The target is the bacterial UPF0178 protein SAMN02745118_01630.

Target sequence: MKILVDADACPVKDLIIEIAAKVNYQVTLVSSVSHWSNSIDNNELVKYIVVDNLPEAADMKIINLANCGDVVITQDYGLAAMLLGKEVKVLSPRGKLFTDENINYLLSKRHHSAKLRRSGNKTKGPSKYSKSDRKRFERVLKEII

Starting minibinder sequence: HLSEAEARLLLRRAKFILRGPSLDELRAELREAGQTGEEYVADFRRLMRAYAPPGAERVIEIFADAMEIRFAEAEAQ

All structures and binding outcomes described here are computed, and none has been measured.

How does changing the binder's R to Y at position 70 affect the favourability of binding? It is predicted to be essentially unaffected. In helix 4, R70 has no steady partner, whereas Y70 lies against target H111 and hydrogen-bonds to the backbone of target L107. Binder I17 loses its contact with L107, which may offset those additions. The starting design remains the current lead.

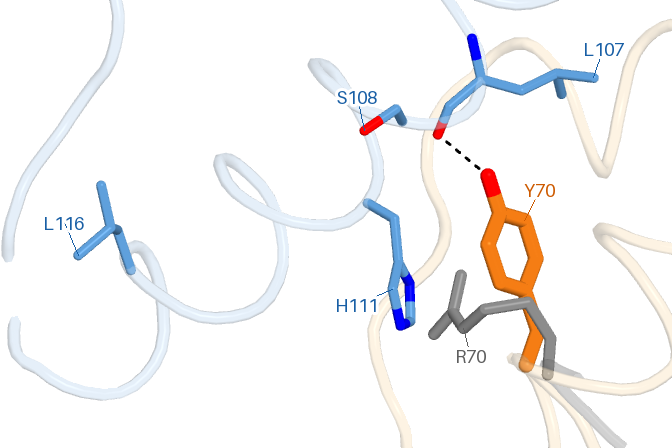
R to Y at position 70, with the old side chain in gray, the new one in orange and target L107, S108, H111 and L116 in blue. These views use one predicted model apiece and draw its polar contacts as dashes; some don't hold up in repeat predictions, and the text doesn't count them.

Quick check on V to L at position 59: gain, loss, or wash? A large predicted gain. This helix 4 valine only grazes target A81 and D100, while leucine rests against target L84, D100 and I103. Its longer reach may improve the nonpolar fit, although contacts also shift elsewhere, with binder L11 gaining target M82 and binder A7 leaving target M60. This candidate becomes the current lead.

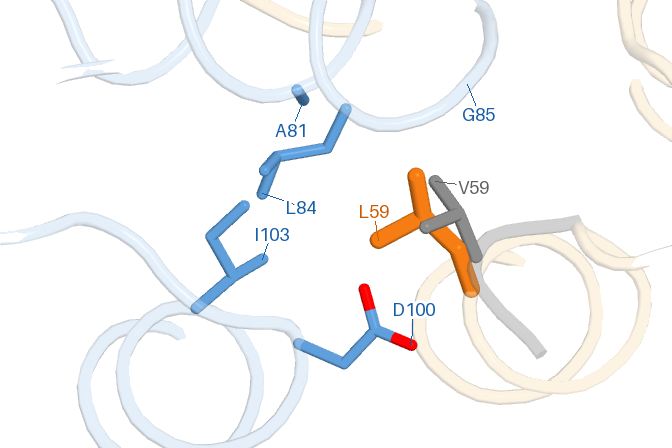
V to L at position 59, with target A81, L84, G85, D100 and I103.

Does pairing L to I at position 10 with K to Y at position 15 improve binding, or is it a liability? It is a severe liability in the model. In the current lead's helix 1, L10 touches target M82 and K15 forms salt bridges with target D59 and D76. The candidate cannot be placed reliably, so its contacts are unknown. Losing a positive charge beside two aspartates is a plausible cause, but the edits cannot be judged separately. Neither is kept.

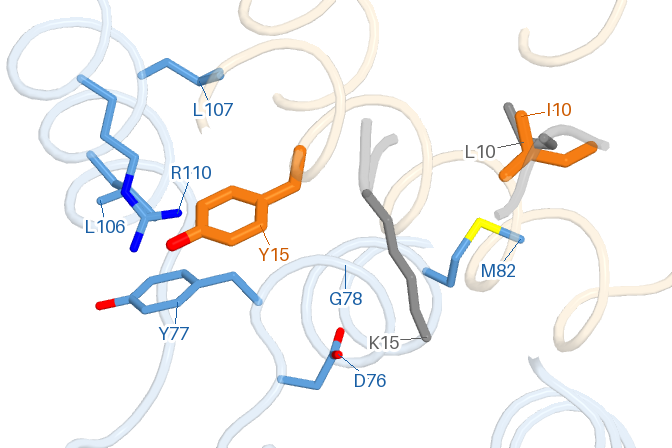
L to I at position 10 and K to Y at position 15, laid onto the earlier design's pose near target D76, Y77, G78 and M82.

What happens to the favourability of binding with Y to M at position 51 and R to T at position 70? It is predicted to go down. In helix 3, Y51 covers target M82, G85 and K86 and hydrogen-bonds to the M82 backbone. Methionine, lacking the ring and hydroxyl, retains only the packing against M82. Binder T70 still touches target H111 but loses the hydrogen bond that R70 makes there in the current lead. Either loss could matter, and both edits are dropped.

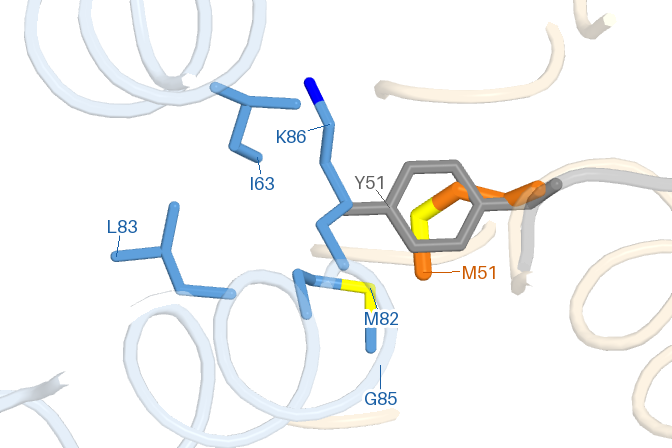
Y to M at position 51, with target I63, M82, G85 and K86.

Is I to Q at position 62 a gain, a loss, or a wash? A predicted loss. The helix 4 isoleucine lies across target D100 and N104, whereas glutamine touches only N104, and binder L59 also parts from D100. Thinner packing around that aspartate may contribute, though the contacts alone do not establish the cause. The current lead keeps I62.

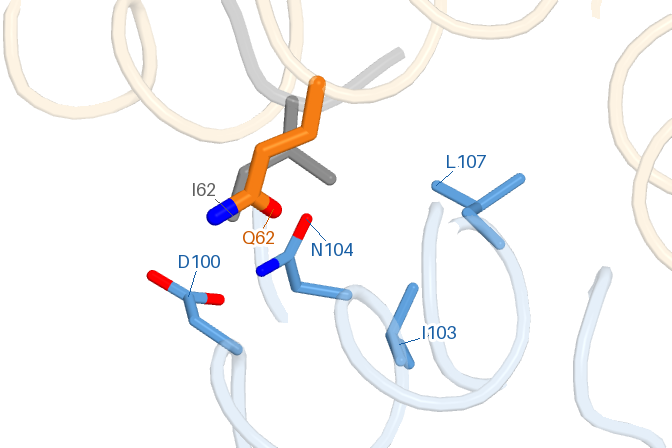
I to Q at position 62, with target D100, I103, N104 and L107.

Do F to I at position 63 and R to N at position 70 improve binding, or are they a liability? Neither; the pair is predicted to be neutral. In helix 4, F63 sits against target A81, I103 and L107, which the smaller isoleucine only brushes. Binder N70 preserves a hydrogen bond to target H111, and binder E73 gains a salt bridge with target R118, perhaps compensating for the looser fit. The current lead is unchanged.

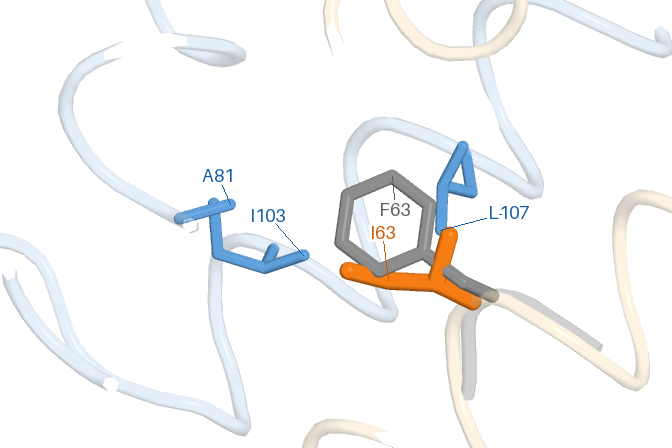
F to I at position 63, with target A81, I103 and L107.

How does binding respond to R to K at position 19 and R to N at position 58? Its computed favourability stays about level. At binder position 19 in helix 1, either basic residue only skims target R110. In helix 4, R58's salt bridge with target E101 gives way to a hydrogen bond from N58 to target D100, so one polar contact may stand in for another. Neither edit is carried forward.

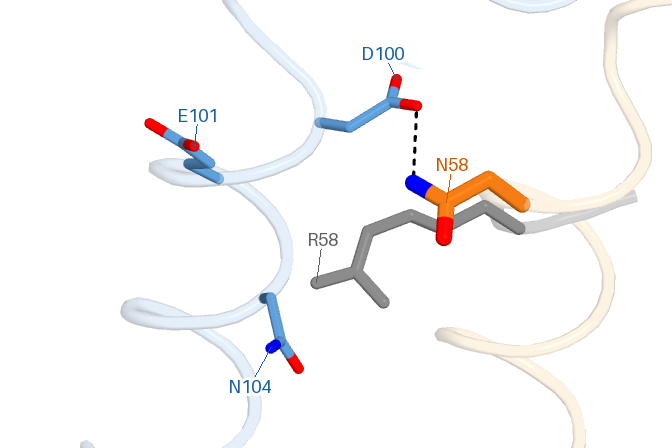
R to N at position 58, with target D100, E101 and N104.

Gain, loss, or wash for F to W at position 63? A large predicted loss. Tryptophan keeps phenylalanine's contacts with target A81 and L107 but misses target I103. Farther away, binder I17 leaves target L107, and binder Y51 and A52 leave target G85. Since the smaller isoleucine is tolerated, the likely trouble is excess bulk that shifts the surrounding interface. F63 stays.

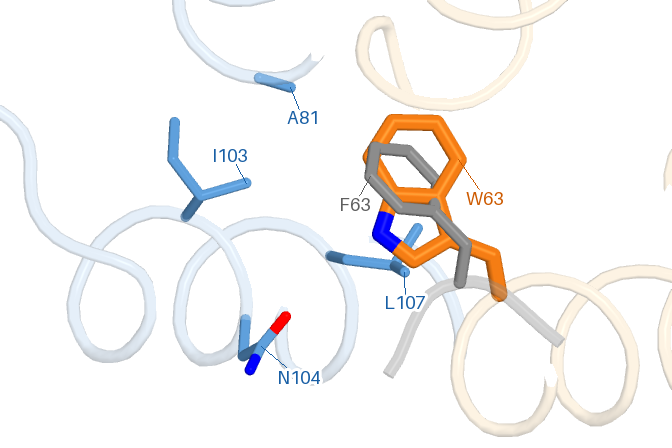
F to W at position 63, with target A81, I103, N104 and L107.

Does A to T at position 56 help binding, or is it a liability? It is predicted to be a liability. This loop alanine scarcely reaches target G85, while threonine presses against it, and binder K15 loses its contact with target G78. A branched, polar side chain may fit poorly so near the target's backbone, even though it makes closer contact. The current lead retains A56.

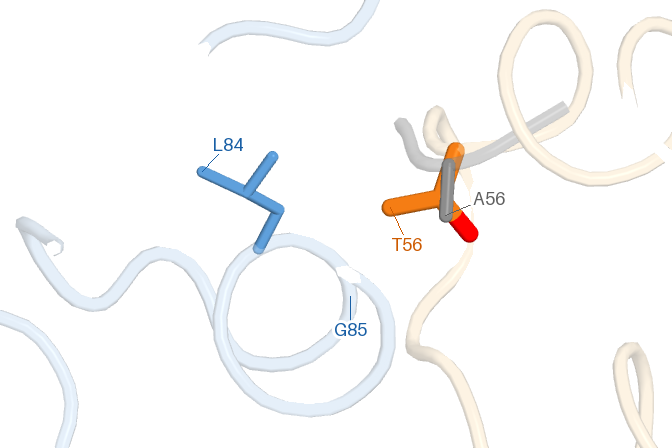
A to T at position 56, with target L84 and G85.

How is the favourability of binding affected by E to Q at position 4 and A to I at position 14? It is predicted to go up. Both sit in helix 1. E4 only grazes target M60 and N64, whereas Q4 hydrogen-bonds to N64. A14 has no lasting contact, whereas I14 reaches target G78 and M82. An amide suits the polar asparagine, and a larger nonpolar side chain can fill space over a glycine, so either edit or both may help. This candidate becomes the current lead.

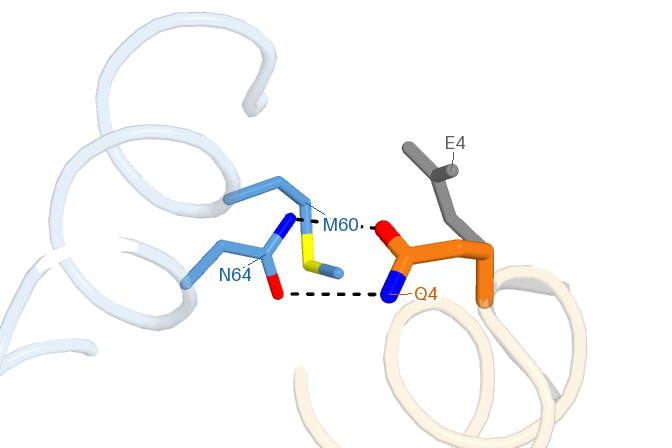
E to Q at position 4, with target M60 and N64.

Quick check on R to I at position 19 with S to A at position 22: gain, loss, or wash? A large predicted loss. Beforehand, binder R19 only brushes target R110, and S22, in the loop after helix 1, has no steady partner. Afterwards, no dependable bound arrangement emerges, so the contacts do not explain the result. Removing these polar side chains might disturb the binder's own structure, but that is conjecture. Both edits are discarded.

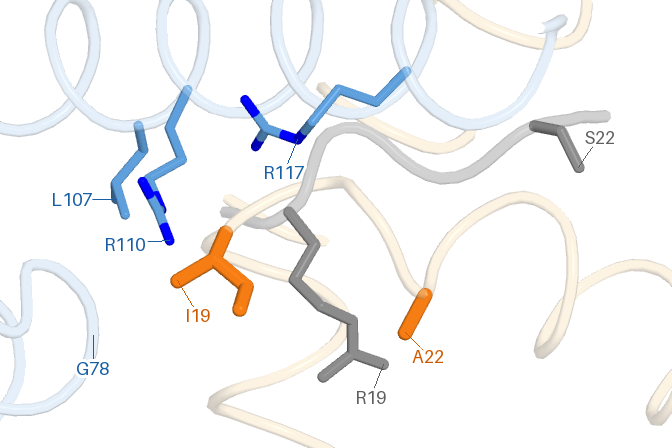
R to I at position 19 and S to A at position 22, with target G78, L107, R110 and R117.

Are K to L at position 15 and Y to W at position 51 an improvement or a liability? They are a major liability for predicted binding. Binder L15 touches target E56 and G78 but cannot form lysine's salt bridges with target D59 and D76. Binder W51 keeps the hydrogen bond to target M82 while trading target G85 for I63. Both candidates that remove K15 fare very badly, suggesting that its charge matters, although each carries a second edit. The current lead stands.

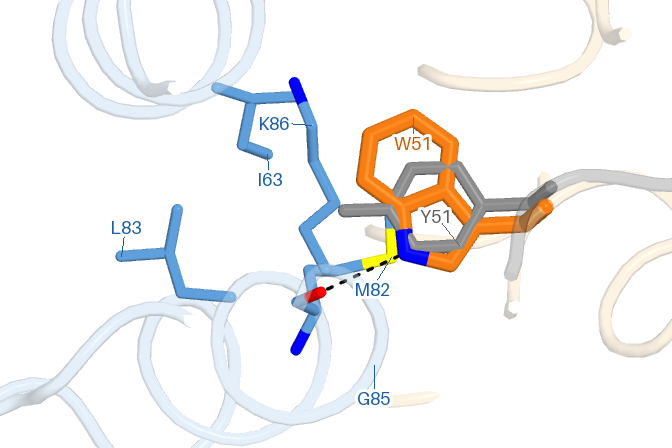
Y to W at position 51, with target I63, M82, G85 and K86.

What do L to D at position 23 and P to K at position 53 do to the favourability of binding? It rises in the model. Neither residue at position 23, in helix 2, makes steady contact with the target. In the loop after helix 3, P53 touches target E87, while K53 also reaches target K86 and forms a backbone-to-backbone hydrogen bond with target G85. Proline lacks a backbone NH to donate, which offers a plausible explanation without isolating that edit. Both edits pass into the current lead.

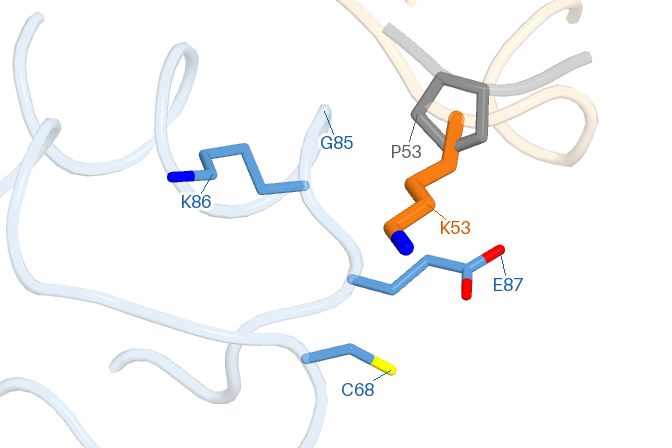
P to K at position 53, with target C68, G85, K86 and E87.

Is D to L at position 23 with A to S at position 52 a gain, a loss, or a wash? A predicted wash. The restored binder L23 just skims target R118, and loop residue 52 lies against target G85 as either alanine or serine. Giving up D23 at no evident cost hints that K53 matters more in the previous pair, though the serine could mask an effect. The current lead keeps D23 and A52.

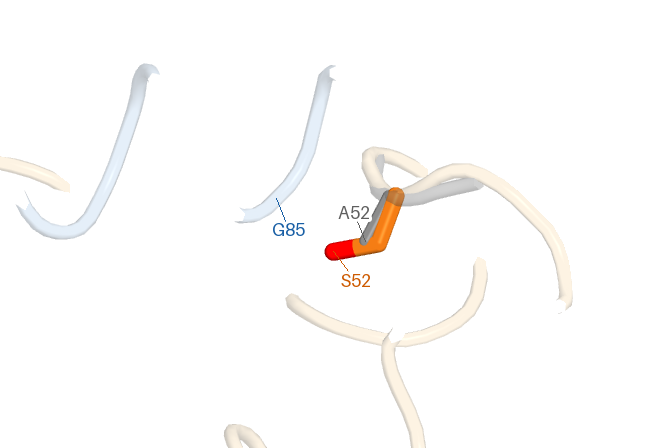
A to S at position 52, with target G85.

Does I to N at position 62 improve binding, or is it a liability? Neither; it is modelled as neutral. Asparagine retains isoleucine's contact with target N104 and loses the one with target D100. Glutamine does the same in an earlier background yet fares worse, so neither polarity nor that lost contact is enough to explain the outcomes here. I62 is retained.

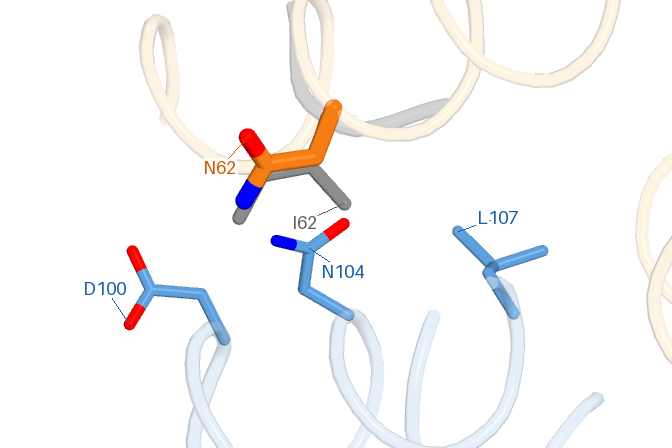
I to N at position 62, with target D100, N104 and L107.

How is the favourability of binding affected by L to A at position 59 and E to A at position 73? It is predicted to change little. In helix 4, A59 still touches target L84 but leaves target D100, and A73 gives up a hydrogen bond to target H111. Binder I17 and L18 leave target L107, while binder I60 gains target M82 and binder I62 gains target I103. Such repacking may compensate, and it cautions that reach alone cannot explain leucine's advantage over valine. Neither edit is adopted.

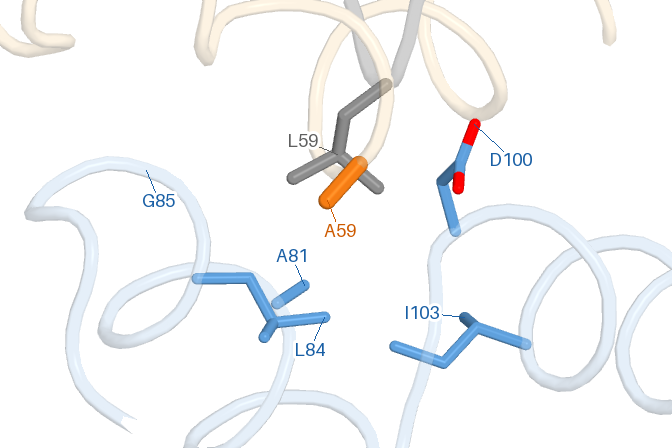
L to A at position 59, with target A81, L84, G85, D100 and I103.

The best design overall is predicted to bind far better than the start. It carries E to Q at position 4, A to I at position 14, L to D at position 23, P to K at position 53 and V to L at position 59.

Its sequence: HLSQAEARLLLRRIKFILRGPSDDELRAELREAGQTGEEYVADFRRLMRAYAKPGAERLIEIFADAMEIRFAEAEAQ

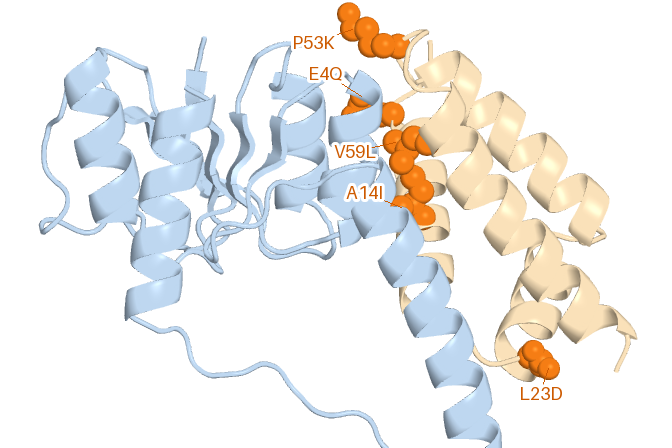
The whole final complex, with the target in pale blue, the binder in pale orange and the side chains that differ from the start as orange spheres.

The predictions favour a binder whose helix 1 lays nonpolar side chains at positions 10, 11, 14, 17 and 18 across target M60, G78, M82 and L107, with a positive lysine at position 15 facing target D59 and D76. Binder Q4, bonding to target N64, is favoured together with I14. Along target M82 to E87, the preferred binder has tyrosine at position 51, a small residue at 52, a backbone able to donate a hydrogen bond at 53 and alanine at 56. In helix 4, the predictions favour leucine over valine at 59, isoleucine or asparagine at 62, and a nonpolar residue no larger than phenylalanine at 63, while positions 58 and 70 accept some variety.

They argue against binder W63, T56 and Q62, each unfavourable alone. With less certainty, because the evidence comes from paired edits, they also argue against removing the charge of binder K15, combining M51 with T70, or making positions 19 and 22 both nonpolar.